Side-chain swaps in a minibinder against a WXG100 protein

The target is a WXG100 family type VII secretion target from Actinomycetes.

Target sequence: MTDQVPNPYRAAMTANRGDARPISDDLKTDLNAAVQAMDNGAWQSRVADTFYTELTGHKTTLTTAAEGVMTEFDDAIEGQEPMVDRDAWQVRWRNL

Starting binder: MPEEEVPEPAREPVRTIVSKALRSSASFYRRLRRRRRGSGVGRIVSYFRYIVPILRRLLRRLSS

Modelled complex:
């Protein structure tokens, strides 16, 4: 394997995962904080009851999606070799 | 005045939280979508296609 180079696609996906992690974590934290604010009585009305039902119903879907984003990054990175041939598609993929 | 004659501050903490979540998710989605062609991030972008509209819908509920 005389023409192996570090996999630049894998490196880019690793960097993108690093950027995504705080967004995924913050989304889950923010949804919990919104539910907690409603539970603490921040807003009380018939409209608030409807919103609370929708918020809690969507919280599971959004949490699953946030975790799915991180899983897809993990899977993409784990599926990549650390070193690839200099002619590999990973070297030629379009960064930026 | 709309329903907002009831003090807007009553729902403002929740609106602030959801607005922050939407802004962060949409900003990252736009950045990730720009890189989507040929990059293998299509499945990841697909999750944001669900996250962003749901957050927008929740924020709209906070405005009615």
């Amino acid at each position: 394997m005389t023409d192996q180079v570090p996999n630049p696609y894998r490196a880019a996906m690793t960097a993108n995962r690093g950027d995504a992690r705080p967004i995924s974590d913050d989304l889950k934290t923010d949804l919990n904080a919104a539910v907690q604010a409603m539970d603490n009585g921040a807003w009380q009305s018939r409209v608030a009851d409807t919103f609370y039902t929708e918020l809690t119903g969507h919280k599971t879907t959004l949490t699953t999606a946030a975790e799915g984003v991180m899983t897809e990054f993990d899977d993409a990175i784990e599926g990549q070799e650390p070193m690839v041939d200099r002619d590999a598609w990973q070297v030629r993929w379009r960064n930026l | 005045m709309p329903e907002e004659e009831v003090p807007e501050p009553a729902r403002e903490p929740v609106r602030t939280i959801v607005s922050k979540a939407l802004r962060s998710s949409a900003s990252f989605y736009r950045r990730l979508r720009r890189r989507r062609r040929g990059s293998g991030v299509g499945r990841i972008v697909s999750y944001f296609r669900y996250i962003v509209p749901i957050l927008r819908r929740l924020l709209r509920r906070l405005s009615s």

All structures and outcomes here come from computational prediction, and none from an assay.

The A10V+R35H+Y47R mutant is predicted to engage the target less strongly than the starting binder, which remains the working design. On the binder's second helix, Tyr47 lies across target Ala65, Gly68, Val69 and Glu72, whereas arginine offers only a salt bridge to Glu72. On the first helix, Val10 adds target Gly41 and His35 makes only glancing contact. Losing the ring's broad packing is a plausible cost, though the swaps cannot be separated.

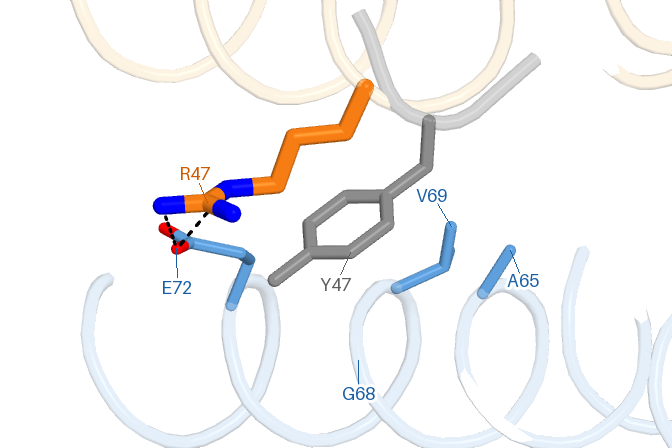
Y47R beside target Ala65, Gly68, Val69 and Glu72, with the old side chain gray, the new one orange and the target's residues blue. Only one of the repeated predictions is pictured each time, with dashes for its possible hydrogen bonds; only those that persist from model to model count as bonds in the text.

With I17P+Y47S, predicted binding weakens sharply. Binder Ile17, on the first helix, had rested against target Asp30, Ala33 and Ala34. The mutant cannot be placed reliably, so its contacts are unknown, but serine is probably too small to replace the binder's Tyr47 ring.

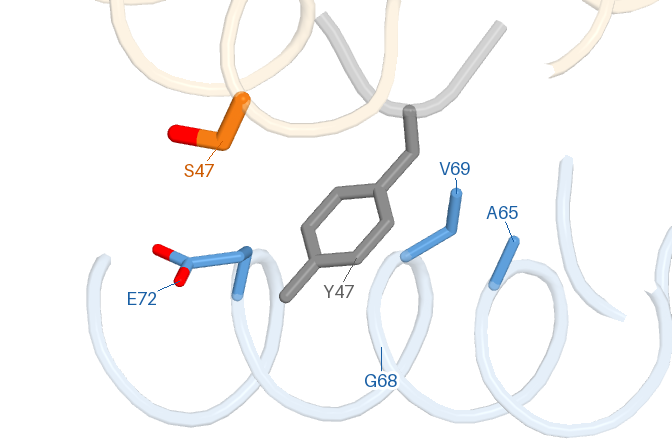
Y47S, laid onto the earlier design's pose, near target Ala65, Gly68, Val69 and Glu72.

A21N+I51F+L62F is modelled as probably far looser than the working design, and no dependable complex emerges. Beforehand, binder Ala21 meets target Asp30, binder Leu62 meets target Trp43 and Phe51, and binder Ile51 nestles among target Leu27, Leu62 and Ala65. A rigid phenyl ring may overfill that last site.

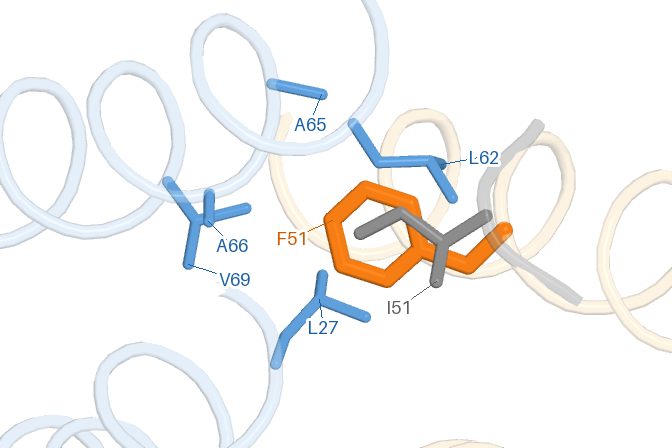
I51F among target Leu27, Leu62, Ala65, Ala66 and Val69.

I51Y+L58A may, by prediction, make the binder much less potent, and its placement is again uncertain. Another ring replaces binder Ile51, while alanine removes most of binder Leu58, which had touched target Phe51, Glu54, Leu55 and His58. Crowding, lost packing or both could be responsible.

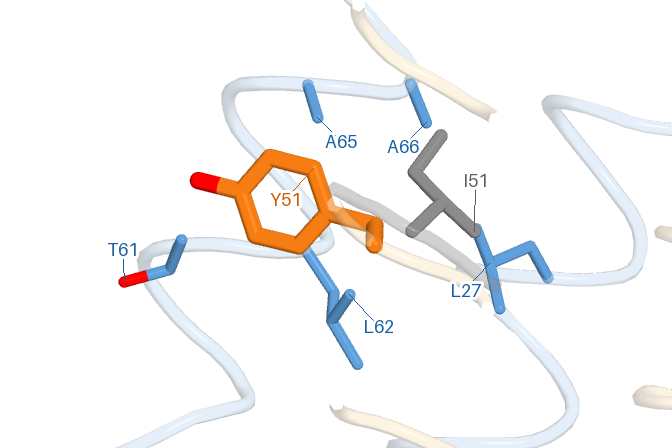
I51Y, laid onto the earlier design's pose, near target Leu27, Leu62 and Ala65.

The A21L+R31K binder is computed to outperform the working design and takes its place. Where binder Ala21 reached only target Asp30, leucine extends from the first helix to Asp26, Leu27, Asp30 and Leu31. Binder Lys31 keeps arginine's salt bridge to target Asp19, so the added nonpolar packing is the likelier source of the gain.

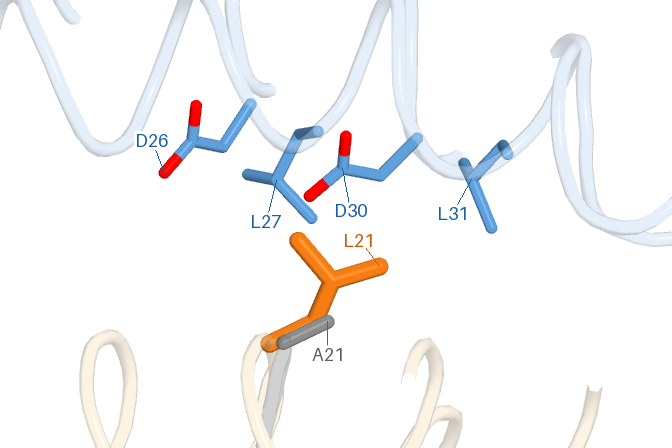
A21L against target Asp26, Leu27, Asp30 and Leu31.

The I44R+F48V mutant is predicted to engage the target far less strongly than the working design. Binder Ile44 had covered target Val69, Glu72 and Phe73, but arginine merely grazes Glu72. Valine loses the hold of binder Phe48 on target Ile23 and Val69, and binder Arg43 loses its salt bridge to target Glu72. This stretch of the second helix appears to need substantial hydrophobic side chains.

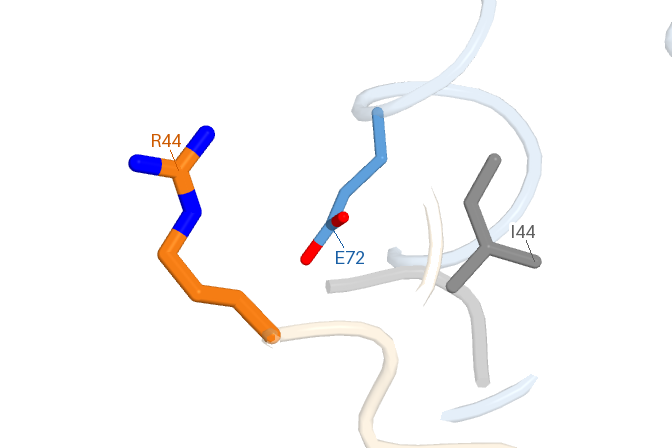
I44R near target Glu72, with the old binder laid onto the new pose.

With G38F+I51V, modelled binding weakens greatly. At the end of the binder's first helix, Phe38 reaches target Trp93, Arg94 and Leu96, where glycine had no lasting contact. Binder Val51 keeps target Leu27 and Leu62 but loses Ala65. New contacts at the edge may be poor compensation for an underfilled centre, although the phenylalanine could itself be harmful.

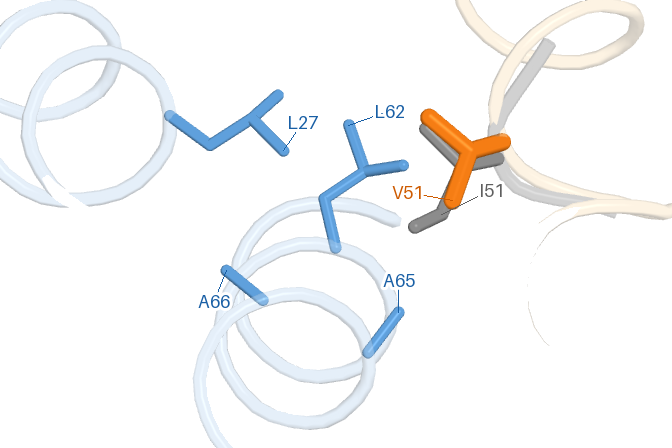
I51V beside target Leu27, Leu62, Ala65 and Ala66.

E3F+R34D is computed as probably looser than the working design. Neither binder position 3, in the opening loop, nor 34, on the first helix, holds the target before or after the swap. The contacts leave this result unexplained.

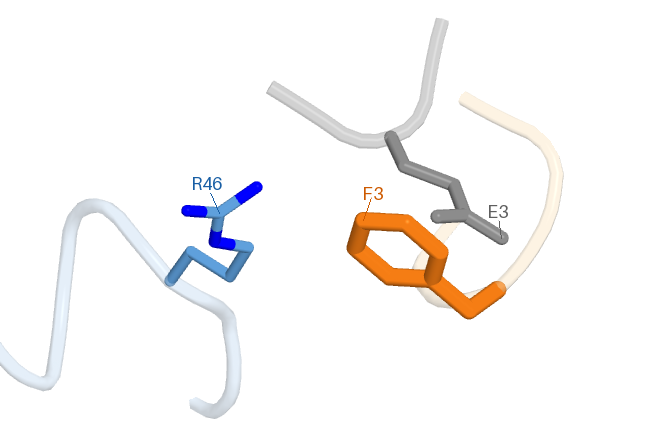
E3F and target Arg46, with the old binder laid onto the new pose.

F28Y+R35F may lower the binder's predicted potency. On the first helix, Phe28 sits against target Asp19, Ala20, Ile23 and Phe73; tyrosine gains a hydrogen bond to the backbone of target Asn16 but gives up Phe73. Binder Arg35 had hydrogen-bonded to target Asn16 and touched Leu96, whereas phenylalanine simply leans on Asn16 and Trp93. Either exchange could account for the decline.

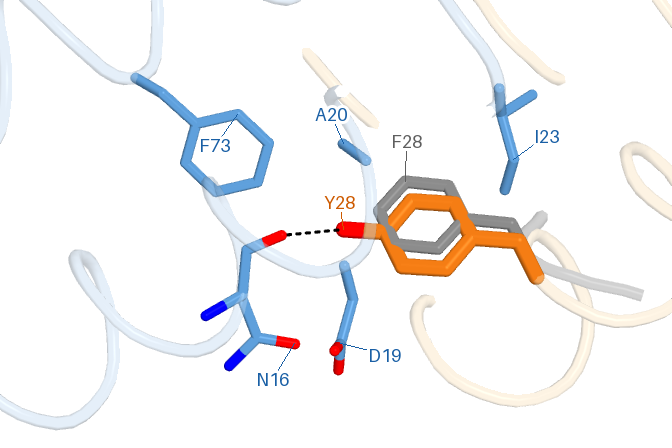
F28Y among target Asn16, Asp19, Ala20, Ile23 and Phe73.

The R35H+R36G binder is expected to underperform the working design. Its His35 retains the hydrogen bond to target Asn16 and trades Leu96 for Trp93, while its Gly36 loses arginine's faint contact with target Asn95. Removing two positive charges may matter, as may glycine's tendency to loosen a helix.

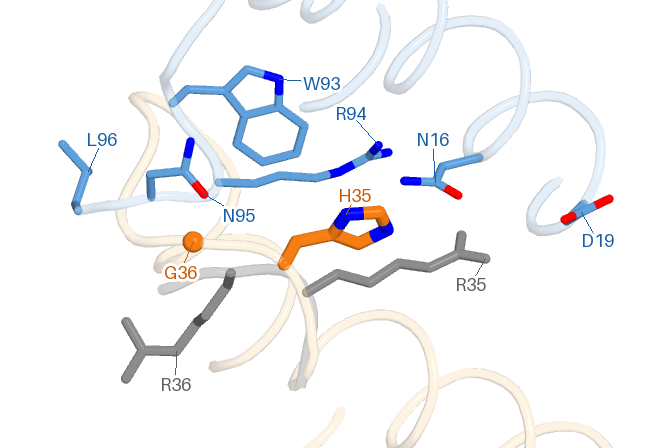
R35H+R36G near target Asn16, Trp93, Asn95 and Leu96.

The V14F+I44F+L62W mutant is predicted to engage the target far less strongly, with no trustworthy bound arrangement. Each swap enlarges a binder residue already in contact: Val14 with target Met38 and Phe51, Ile44 with target Val69, Glu72 and Phe73, and Leu62 with target Trp43 and Phe51. At least one site probably lacks room for the ring.

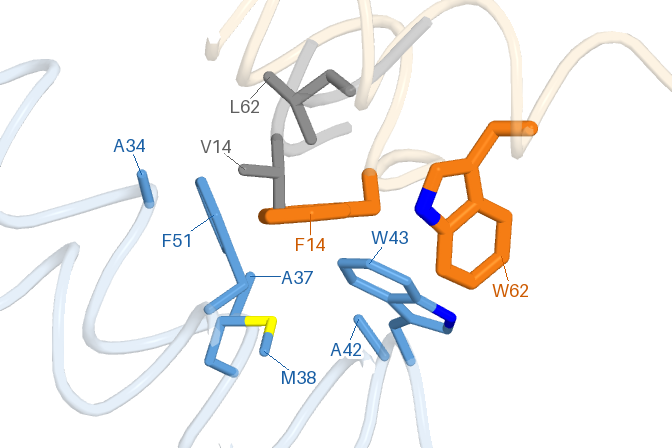
V14F+L62W near target Met38, Trp43 and Phe51.

With E4D+A10I+P13L, predicted binding improves, and this mutant becomes the working design. Early in the first helix, binder Ala10 only skimmed target Ala42 and Trp43, but isoleucine settles against Ala37, Met38 and Trp43. Binder Leu13 reaches target Ala34, where proline had no stable partner. In the binder's opening loop, Asp4 brushes target Arg46 and Val47, and its neighbours pick up target Trp43 and Phe51. Better coverage of this hydrophobic patch probably helps, though no swap can be credited alone.

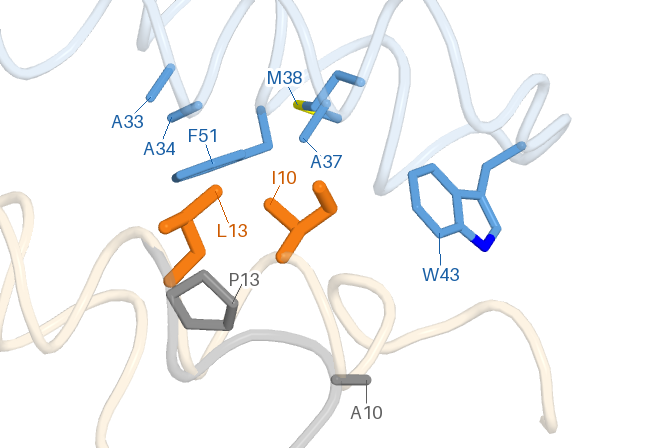
A10I+P13L near target Ala34, Ala37, Met38 and Trp43, with the old binder laid onto the new pose.

I17L+F28L+G40K is modelled as probably much looser than the working design. Binder Leu17 keeps target Asp30 but loses Leu31, and binder Lys40, between the helices, grazes target Tyr9 just as glycine did. Binder Leu28 keeps target Asp19, Ala20 and Ile23 but, like tyrosine earlier, loses Phe73, which suggests that the contact between the two phenyl rings matters.

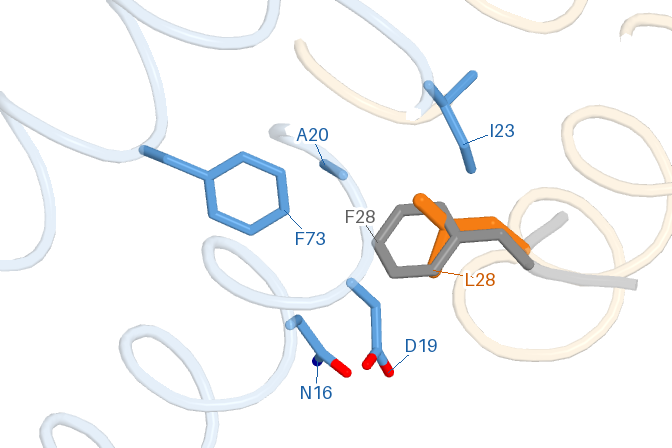
F28L beside target Asp19, Ala20, Ile23 and Phe73.

I17P+G38D may raise the binder's predicted potency, and both swaps join the working design. Binder Pro17 retains target Asp30 without Leu31, while binder Asp38 gains a contact with target Trp93 that glycine lacked. Binder Val6 and Leu13 also gain target Trp43 and Ala33, respectively, as some nearby contacts fade. Proline often disrupts helices, but here it may permit a useful adjustment. The earlier I17P+Y47S loss may therefore owe more to serine, though the surrounding sequence has changed.

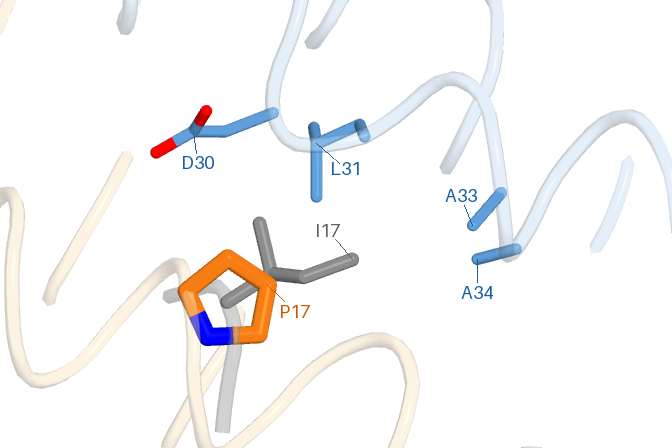
I17P near target Asp30, Leu31, Ala33 and Ala34.

The E3P+Y47W binder is computed to perform like the working design, which stays unchanged. Its Pro3 loses only a faint contact with target Val47. Its Trp47 covers target Ala65, Gly68 and Val69 as tyrosine did, exchanging Glu72 for Thr64. Alanine and glycine leave a shallow surface that apparently suits either flat ring.

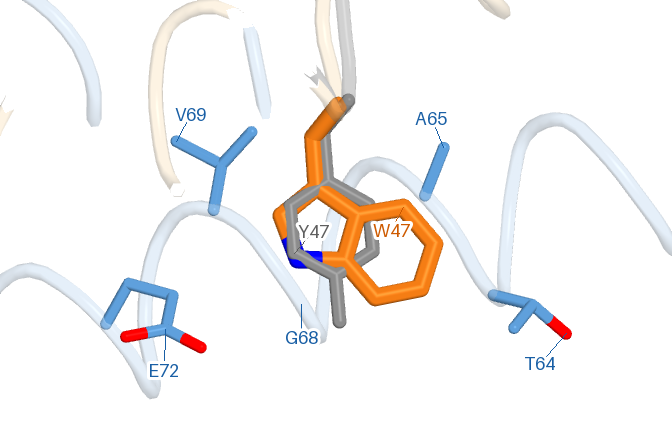
Y47W over target Thr64, Ala65, Gly68, Val69 and Glu72.

The Y47W+L58I mutant is predicted to engage the target about as strongly as the working design and is not carried forward. Tryptophan makes the same contacts again, and binder Ile58 meets target His58 as leucine did. Binder Lys20 loses its salt bridges to target Asp26 and Asp30, so these may be dispensable or offset by new packing from binder Phe48 and Leu55.

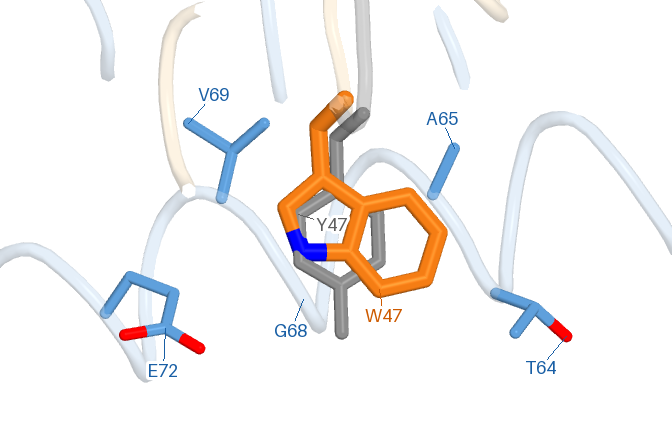
Y47W beside target Thr64, Ala65, Gly68, Val69 and Glu72.

With M1Q+L55V, computed binding weakens. The binder's first residue has no regular target partner in either form. On its second helix, Leu55 presses against target Leu62, which the shorter valine scarcely reaches. Binder Ile10 also loses target Trp43, and the Lys20 salt bridges disappear again. Valine's shorter reach and lower helix preference are plausible causes.

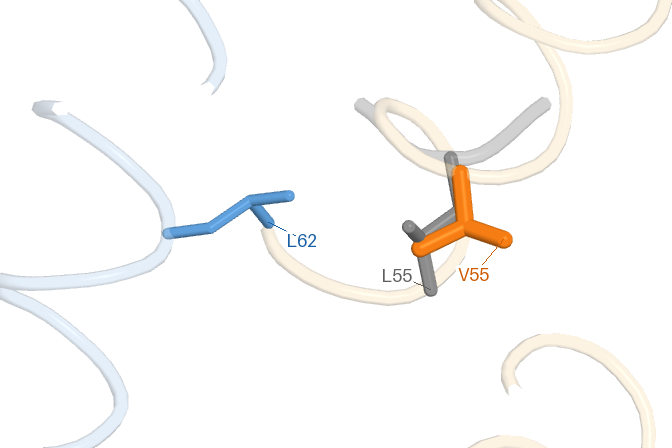
L55V beside target Leu62.

R43Y+L55V is modelled as probably far looser than the working design. Binder Val55 has no lasting contact, and the same losses recur at binder Ile10 and Lys20. In addition, tyrosine replaces the salt bridge between binder Arg43 and target Glu72 with a weak touch. The steeper decline than with M1Q+L55V suggests that this charge pair matters.

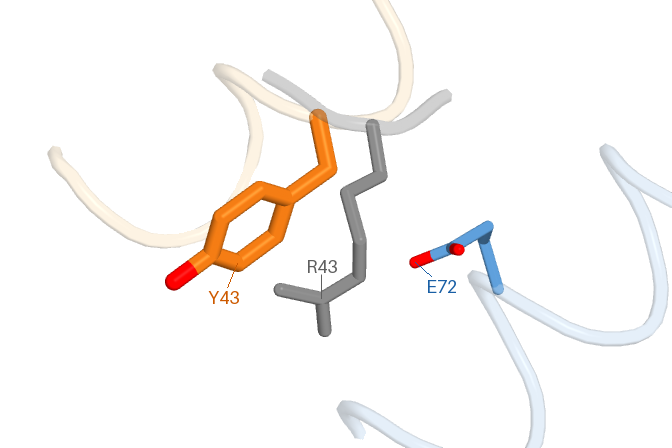
R43Y beside target Glu72.

The best design carries E4D+A10I+P13L+I17P+A21L+R31K+G38D. It is predicted to bind far better than the starting binder, with a confidently modelled interface.

Final binder: MPEDEVPEPIRELVRTPVSKLLRSSASFYRKLRRRRRDSGVGRIVSYFRYIVPILRRLLRRLSS

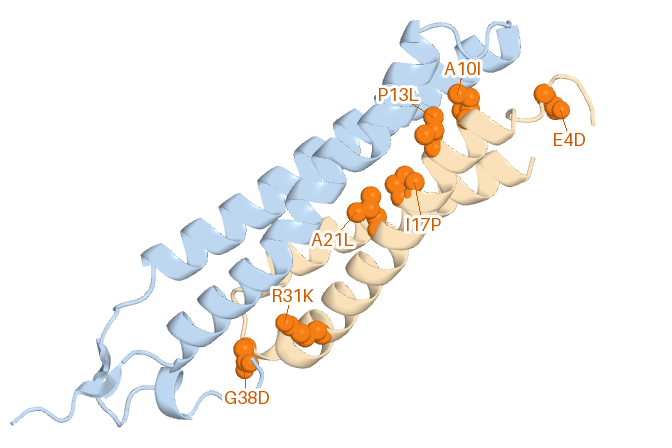
The whole final complex, with the target pale blue, the binder pale orange and side chains that differ from the start as orange spheres.

For this target, the predictions favor a closely fitted hydrophobic face spanning both binder helices. On the first, they favor sizeable aliphatic side chains: Ile10 against target Met38, Trp43 and Phe51, Leu13 against target Ala33 and Ala34, and Leu21 against target Leu27. Binder Phe28 supplies a ring that reaches target Phe73. On the second helix, they favor keeping Ile44 and Phe48 near target Phe73 and Val69, tyrosine or tryptophan at 47 over target Gly68, and Ile51 and Leu55 against target Leu62. Around this face, they favor positive side chains at binder positions 31 and 43, paired with target Asp19 and Glu72.

Because the swaps come in groups, the cautions are inferences. The predictions argue against enlarging or shrinking binder Ile51, shortening Phe48 or Leu55, replacing Phe28, Arg35 or Arg43, putting a charge at 44, removing the ring at 47, or crowding positions 14, 44 and 62 with aromatics all at once.